Client: The target is an AbiEii/AbiGii toxin family nucleotidyl transferase from Thermodesulfobacteriota, possibly a single domain: MSGEAVIHIDILSDAQKKVLPALGKALANTDFYLAGGTALALQVGHRQSMDFDWFIPKLGDPEILFNRLKSLDIVFEIQSISFETVYLSIGTIQMSFIGYEYPMLQPKVLWTEFGVHLAGMNDIACMKLSAIASRGSRKDFF

The starting antibody Fv, numbered sequentially along each chain, is: VH: QVKLVESGGGVVQPGRSLRLSCEASGFSYKILISHWVRQAPGKGLEWVAVILLSLGIEYYADSVKGRFTISRDNSKNTVFMQMDSLRAEDTAVYYCHRPGYRKKKFKDYWGQGTLVTVSS VL: DIQMTQSPSTLSASVGDRVTITCRASQFIGFNLAWYQQKPGKAPKLLIYKASHLSSGVPSRFSGSGSETHFTLTISSLQPDDVATYYCQETKQYPWTFGQGTKVEIK

The two are predicted to dock like this:
Amino acid sequence: MSGEAVIHIDILSDAQKKVLPALGKALANTDFYLAGGTALALQVGHRQSMDFDWFIPKLGDPEILFNRLKSLDIVFEIQSISFETVYLSIGTIQMSFIGYEYPMLQPKVLWTEFGVHLAGMNDIACMKLSAIASRGSRKDFF
Amino acid sequence: QVKLVESGGGVVQPGRSLRLSCEASGFSYKILISHWVRQAPGKGLEWVAVILLSLGIEYYADSVKGRFTISRDNSKNTVFMQMDSLRAEDTAVYYCHRPGYRKKKFKDYWGQGTLVTVSS
Amino acid sequence: DIQMTQSPSTLSASVGDRVTITCRASQFIGFNLAWYQQKPGKAPKLLIYKASHLSSGVPSRFSGSGSETHFTLTISSLQPDDVATYYCQETKQYPWTFGQGTKVEIK
């Protein structure tokens, strides 16, 4: 019952919708999950959200991520790489990929259309209070 | 054990070229991200360039783009910076810098720097 | 490019004092901020990464706080060994940028 979230894809721009199929294939069968403002907006439908903030317990060698993107012919531009953190863009869409070792409070929500997971809303709330990575964009305070 | 050593600095006239080297030893891990950071005499730090050694992807500060080229040797233990069309404002101590990704806490490594003086 | 503004430019304090250095980003950088210490004639040394995480071997009297655009480095009890110039750096996007530095002196 609680794992069947209604996904409000209409909060995404056309550009975001266009990148999701290939991105979903690249991140499928990984431990990556979507969190931050966009994951909340997809589950609540309360506002539009522009960025994708991906989380994984341990990011490790960023080359693994880059090779997955390249193997699917996804063109990306790296903005920065730092400890357990990658910022990049695909087309006009800004993205973060962040190591986050803290255990989740609840099961992740499967977004079946793209084969990726979203953090549960309680976990998103906790992450918003303590983690700024989902707010790397200036517009994503709430 | 882990050590970074820069070389290739010197005094040159404007418009000339120099090639800097940064040799790494004692690293036990494969992730090779290497930065160049410079500091003009009496001034602050300025980021110059980065190379993602496994991918061969490079980024540059606007002040050096088109004039400086970062590269590596086949072993990836040595990183080079070719500096062409040097200007007086390029006068600085040049440091190579590598982040440490494998520790429970993040620790970075710096060389001691090599001085480049561009003067007529 | 992201502009990083540090204050103060110089700071003079007594041994044992609490010292605070601030750093402001011209745009939102989240927690993507590092602090470095540099002594004369030496290479910089990383103190703090991701705004608040201590680098290996850094004394616990150093701490970092802040997020988004406003950040602080605090030395809880200034020691003679802490006389140095301190730099913040954003790590949000290439090209990375440093603040202009803060020179800390005893007196």

Where do they meet?

Consultant: The site centers on the target's Glu77 to Tyr87, a stretch of strands and a loop, with the helix carrying Glu63 and Phe66 alongside. A computer model predicts every structure here and judges each change in binding, so nothing is measured.

Client: Heavy Ser54 packs against target Glu63 and hydrogen-bonds to it. What does Ser54 to Pro do?

Consultant: It is strongly disfavored by the calculation, and no reliable pose emerges. Proline cannot donate a hydrogen bond and restricts the backbone, either of which could upset this CDR-H2 contact.

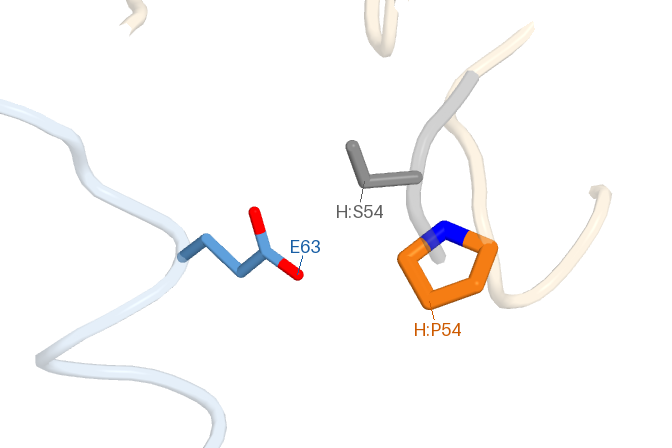
Heavy Ser54 to Pro beside target Glu63, with the old side chain gray, the new one orange and target residues blue. Throughout, dashed lines are the polar contacts of just the one model drawn; some don't hold up in repeat predictions, and the text doesn't count them.

Client: Light Tyr94, in CDR-L3, lies against target Gln79 and Ser80, pairs backbones with Gln79 and hydrogen-bonds to the Ile81 backbone. What about Tyr94 to Ile?

Consultant: That is predicted to diminish binding sharply. The model cannot place the antibody with confidence, perhaps because a branched side chain fits the strand less well than a flat ring.

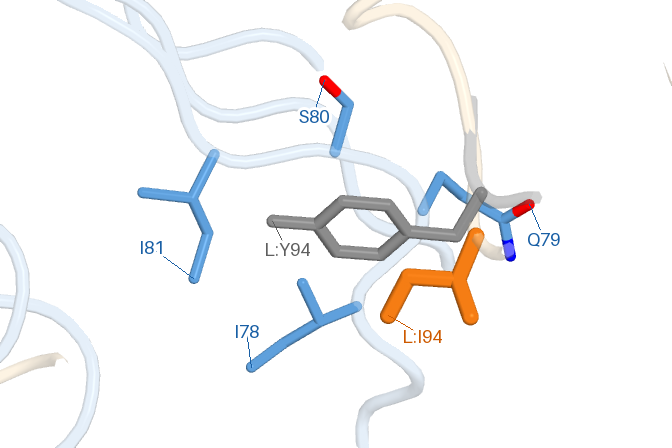
Light Tyr94 to Ile near target Gln79, Ser80 and Ile81.

Client: And light Tyr94 to Phe, starting from those same contacts?

Consultant: This substitution is predicted to boost binding greatly, and the design becomes the running best. The Ile81 hydrogen bond goes, but the other contacts stay. Heavy Tyr101 also gains target Ile81 and Ser82, and heavy Lys103 reaches Phe83. Shedding the hydroxyl may let the interface settle more closely.

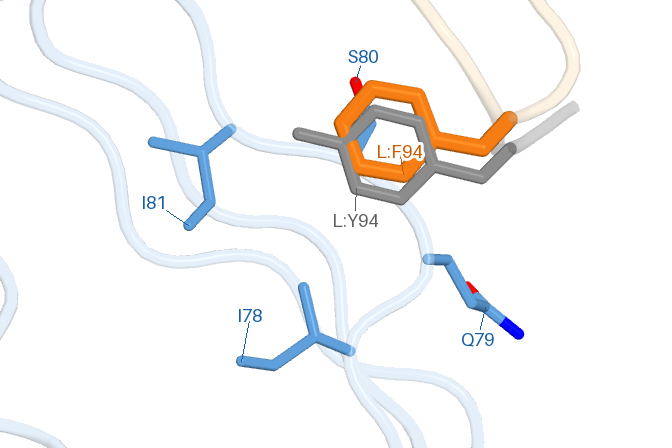
Light Tyr94 to Phe near target Gln79, Ser80 and Ile81.

Client: With light Phe94 now resting on target Gln79 and Ser80, how does Phe94 to Leu fare?

Consultant: It is predicted to be highly deleterious, and the pose becomes uncertain. Hydrophobicity alone seems a poor replacement for the ring.

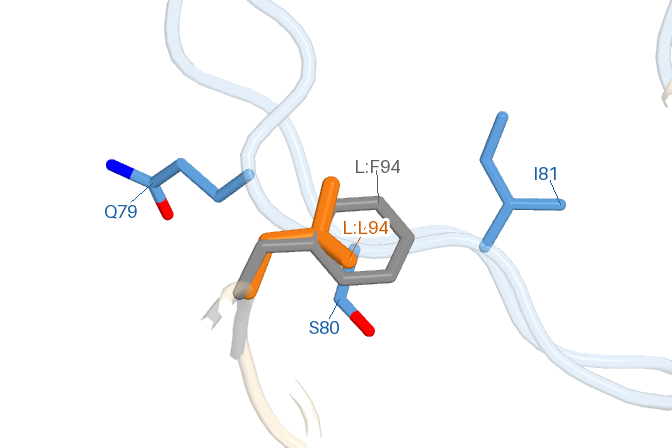
Light Phe94 to Leu near target Gln79, Ser80 and Ile81.

Client: Heavy Tyr101, in CDR-H3, contacts target Ile81 and Ser82 and pairs backbones with Glu84. What happens with Tyr101 to Asn?

Consultant: The change is predicted to destabilize the complex severely. Asparagine only grazes target Phe83, and is probably too small and polar to fill the ring's place.

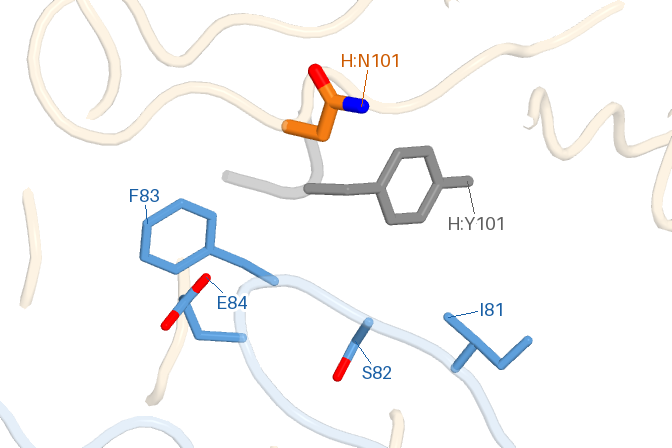
Heavy Tyr101 to Asn near target Ile81 through Glu84.

Client: Light Phe94 has both its packing and its backbone bond to target Gln79. What about Phe94 to Gly?

Consultant: The calculation heavily disfavors it and finds no dependable pose. Glycine could still make the backbone bond, but it offers no side chain to pack and probably loosens the loop.

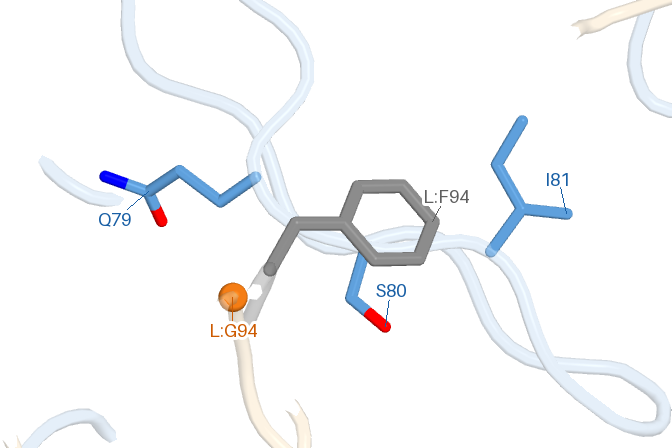
Light Phe94 to Gly, overlaid on the earlier pose, near target Gln79, Ser80 and Ile81.

Client: Heavy Arg102 touches target Gly60. How does Arg102 to Lys compare?

Consultant: Binding is predicted to diminish greatly. Lysine holds no lasting contact, and the antibody shifts. Heavy Tyr101 trades target Ile81 and Ser82 for Phe83, which heavy Lys103 loses. New contacts, from heavy Leu32 to target Asp61 and light Ser67 to target Arg135, do not compensate. Positive charge alone appears insufficient.

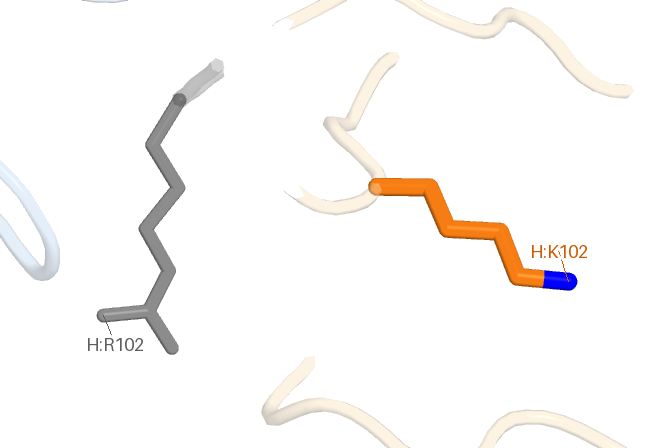
Heavy Arg102 to Lys, with the old binder overlaid on the new pose and no target residue close enough to draw.

Client: Light Tyr49, a framework residue, leans on target Phe83. What of Tyr49 to Gln?

Consultant: It is predicted to be deleterious. Glutamine still meets Phe83, but the pose moves. Light Glu68 gains a salt bridge to target Arg135, while heavy Leu32, Ser54 and Lys103 lose their holds on target Pro62, Glu63 and Phe83, respectively. An aromatic partner for Phe83 may help keep the antibody oriented.

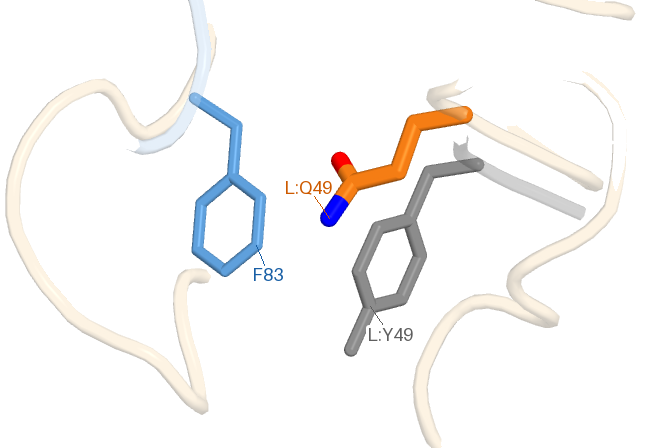
Light Tyr49 to Gln beside target Phe83.

Client: Back at heavy Tyr101, with its contacts to target Ile81, Ser82 and Glu84, what does Tyr101 to Phe do?

Consultant: It is strongly disfavored by the calculation, leaving no trustworthy pose. Together with the asparagine result, this suggests that both ring and hydroxyl matter, although the contacts do not reveal the hydroxyl's role.

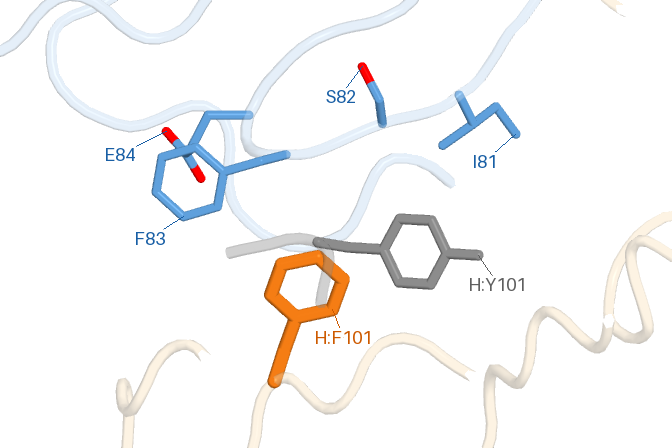
Heavy Tyr101 to Phe, overlaid on the earlier pose, near target Ile81 through Glu84.

Client: And heavy Arg102 to Tyr, at the position touching target Gly60?

Consultant: That is predicted to destabilize the complex greatly, with no convincing placement of the antibody. Since lysine also falls short, arginine's reach and guanidinium group may suit this acidic neighborhood, though one glycine contact hardly explains such large effects.

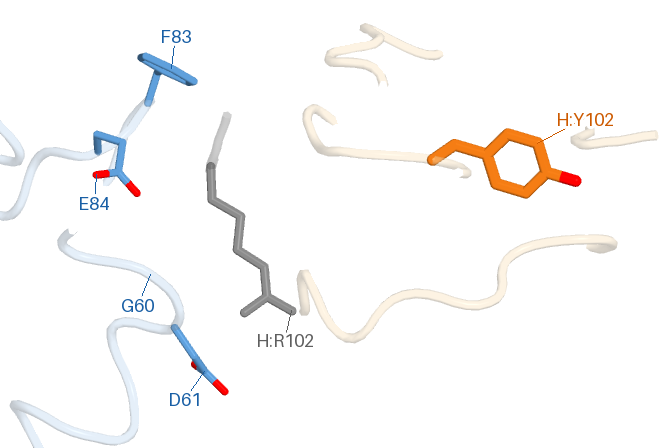
Heavy Arg102 to Tyr, overlaid on the earlier pose, near target Gly60, Asp61, Phe83 and Glu84.

Client: Heavy Leu52, in CDR-H2, sits against target Ile81. What about Leu52 to Val?

Consultant: This one is predicted to be beneficial and joins light Phe94 in the running best. Valine keeps the Ile81 contact, while heavy Leu55 gains target Phe76 and Ile78, and heavy Ile57 gains Ile78. The shorter side chain probably lets the loop approach this hydrophobic patch.

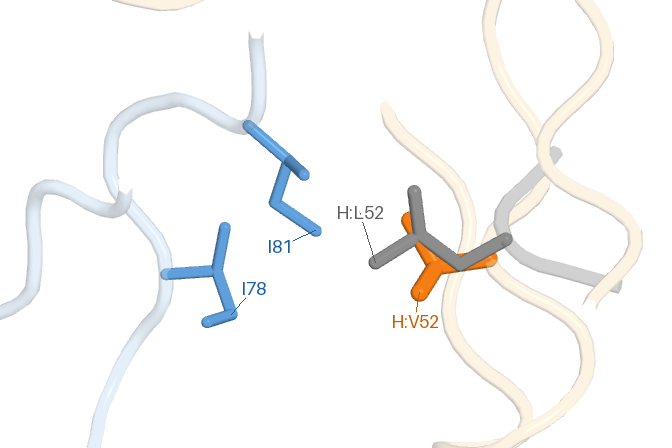
Heavy Leu52 to Val near target Ile78 and Ile81.

Client: Given that heavy Ile57 now touches target Ile78, how does Ile57 to Gln fare?

Consultant: It is predicted to stabilize the complex and is carried into the running best. Glutamine hydrogen-bonds to the backbone of target Phe76 and Ile78, so its amide likely satisfies exposed polar groups that isoleucine cannot. Heavy Leu32, Val52 and Arg102 also pick up target Ile81, Ile78 and Asp61, respectively.

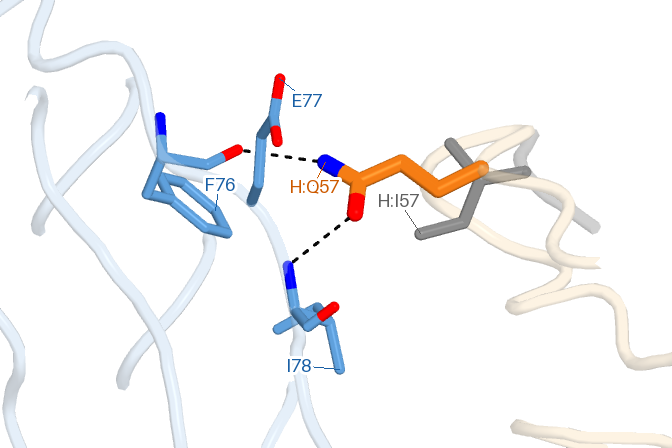
Heavy Ile57 to Gln near target Phe76, Glu77 and Ile78.

Client: Heavy Lys30, in CDR-H1, has no consistent contact with the target. What does Lys30 to Arg do?

Consultant: The substitution is predicted to be neutral, so lysine stays. Arginine finds no stable partner either, which fits a position outside the working interface.

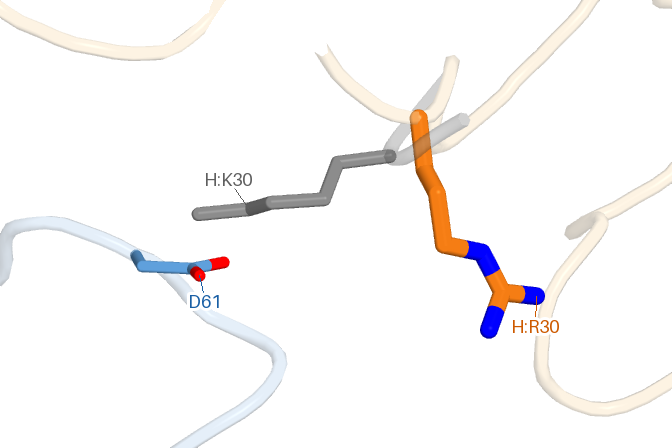
Heavy Lys30 to Arg near target Asp61.

Client: Heavy Leu32 nestles against target Pro62, Glu63 and Ile81. What about Leu32 to Phe?

Consultant: Binding is predicted to diminish. The ring keeps Pro62 and Glu63 but exchanges Ile81 for Asp61. Heavy Leu55 also loses target Lys70, and heavy Lys103 loses target Glu84. Phenylalanine may be too bulky to sit between helix and strand.

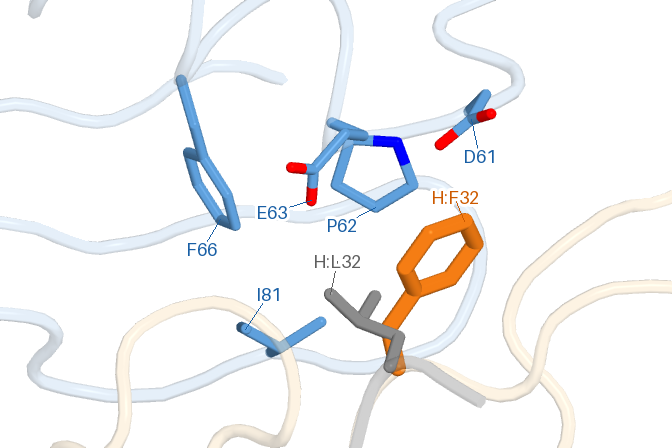
Heavy Leu32 to Phe among target Asp61, Pro62, Glu63, Phe66 and Ile81.

Client: Light Phe28, in CDR-L1, makes no persistent target contact in the running best. What of Phe28 to Asp?

Consultant: The calculation is essentially indifferent, and phenylalanine remains. Aspartate does not engage the target either, and a new contact between heavy Lys103 and target Glu101 brings no clear gain.

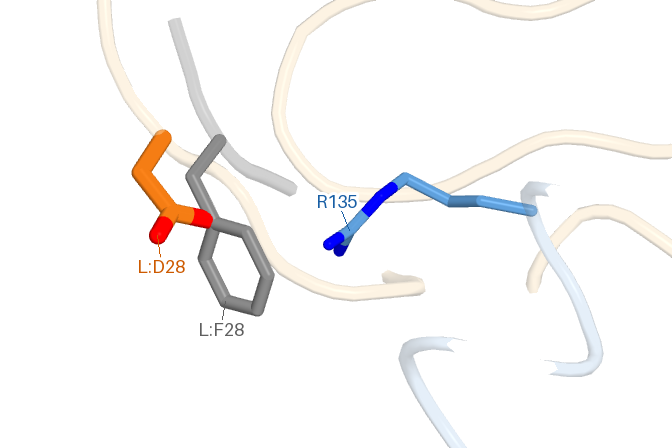
Light Phe28 to Asp near target Arg135.

Client: Light Phe31 rests on target Ser134. How about Phe31 to Asp?

Consultant: It is predicted to be about neutral and is not kept. Aspartate packs against target Arg135 and forms a salt bridge with it, while light Lys50 loses its hydrogen bond to target Ser82. The gain and loss may cancel.

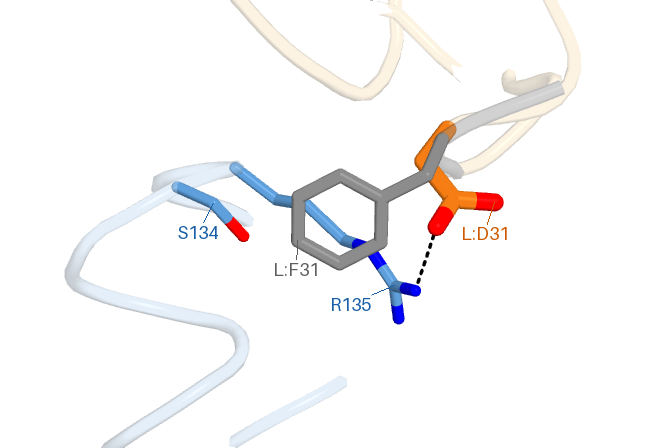
Light Phe31 to Asp near target Ser134 and Arg135.

Client: Which design is best overall?

Consultant: The one combining light Tyr94 to Phe, heavy Leu52 to Val and heavy Ile57 to Gln. It has a confidently modelled interface and is predicted to bind far better than the start. Its sequence is: VH: QVKLVESGGGVVQPGRSLRLSCEASGFSYKILISHWVRQAPGKGLEWVAVIVLSLGQEYYADSVKGRFTISRDNSKNTVFMQMDSLRAEDTAVYYCHRPGYRKKKFKDYWGQGTLVTVSS VL: DIQMTQSPSTLSASVGDRVTITCRASQFIGFNLAWYQQKPGKAPKLLIYKASHLSSGVPSRFSGSGSETHFTLTISSLQPDDVATYYCQETKQFPWTFGQGTKVEIK

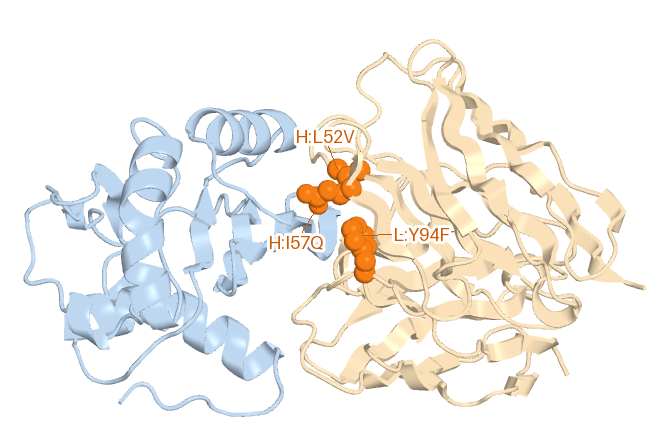
The final complex, with the target pale blue, the binder pale orange and side chains that differ from the start as orange spheres.

Client: So what does this target want from a binder?

Consultant: The predictions favor close packing and backbone hydrogen bonds along the target's Phe76 to Glu84. That means phenylalanine at light 94 against Gln79 and Ser80, tyrosine at heavy 101 against Ile81 and Ser82, and tyrosine at light 49 beside Phe83. They favor compact valine at heavy 52 against Ile78 and Ile81, and glutamine at heavy 57 for the nearby backbone. Toward the target's Asp61 to Glu63, they favor leucine at heavy 32, serine at heavy 54 and arginine at heavy 102.

They argue against removing those aromatic rings, adding bulk at heavy 32, putting proline at heavy 54, or assuming that similar residues are interchangeable: losing a tyrosine hydroxyl is favored at light 94 but disfavored at heavy 101. The peripheral changes at heavy 30, light 28 and light 31 offer little predicted benefit, even when one adds a salt bridge.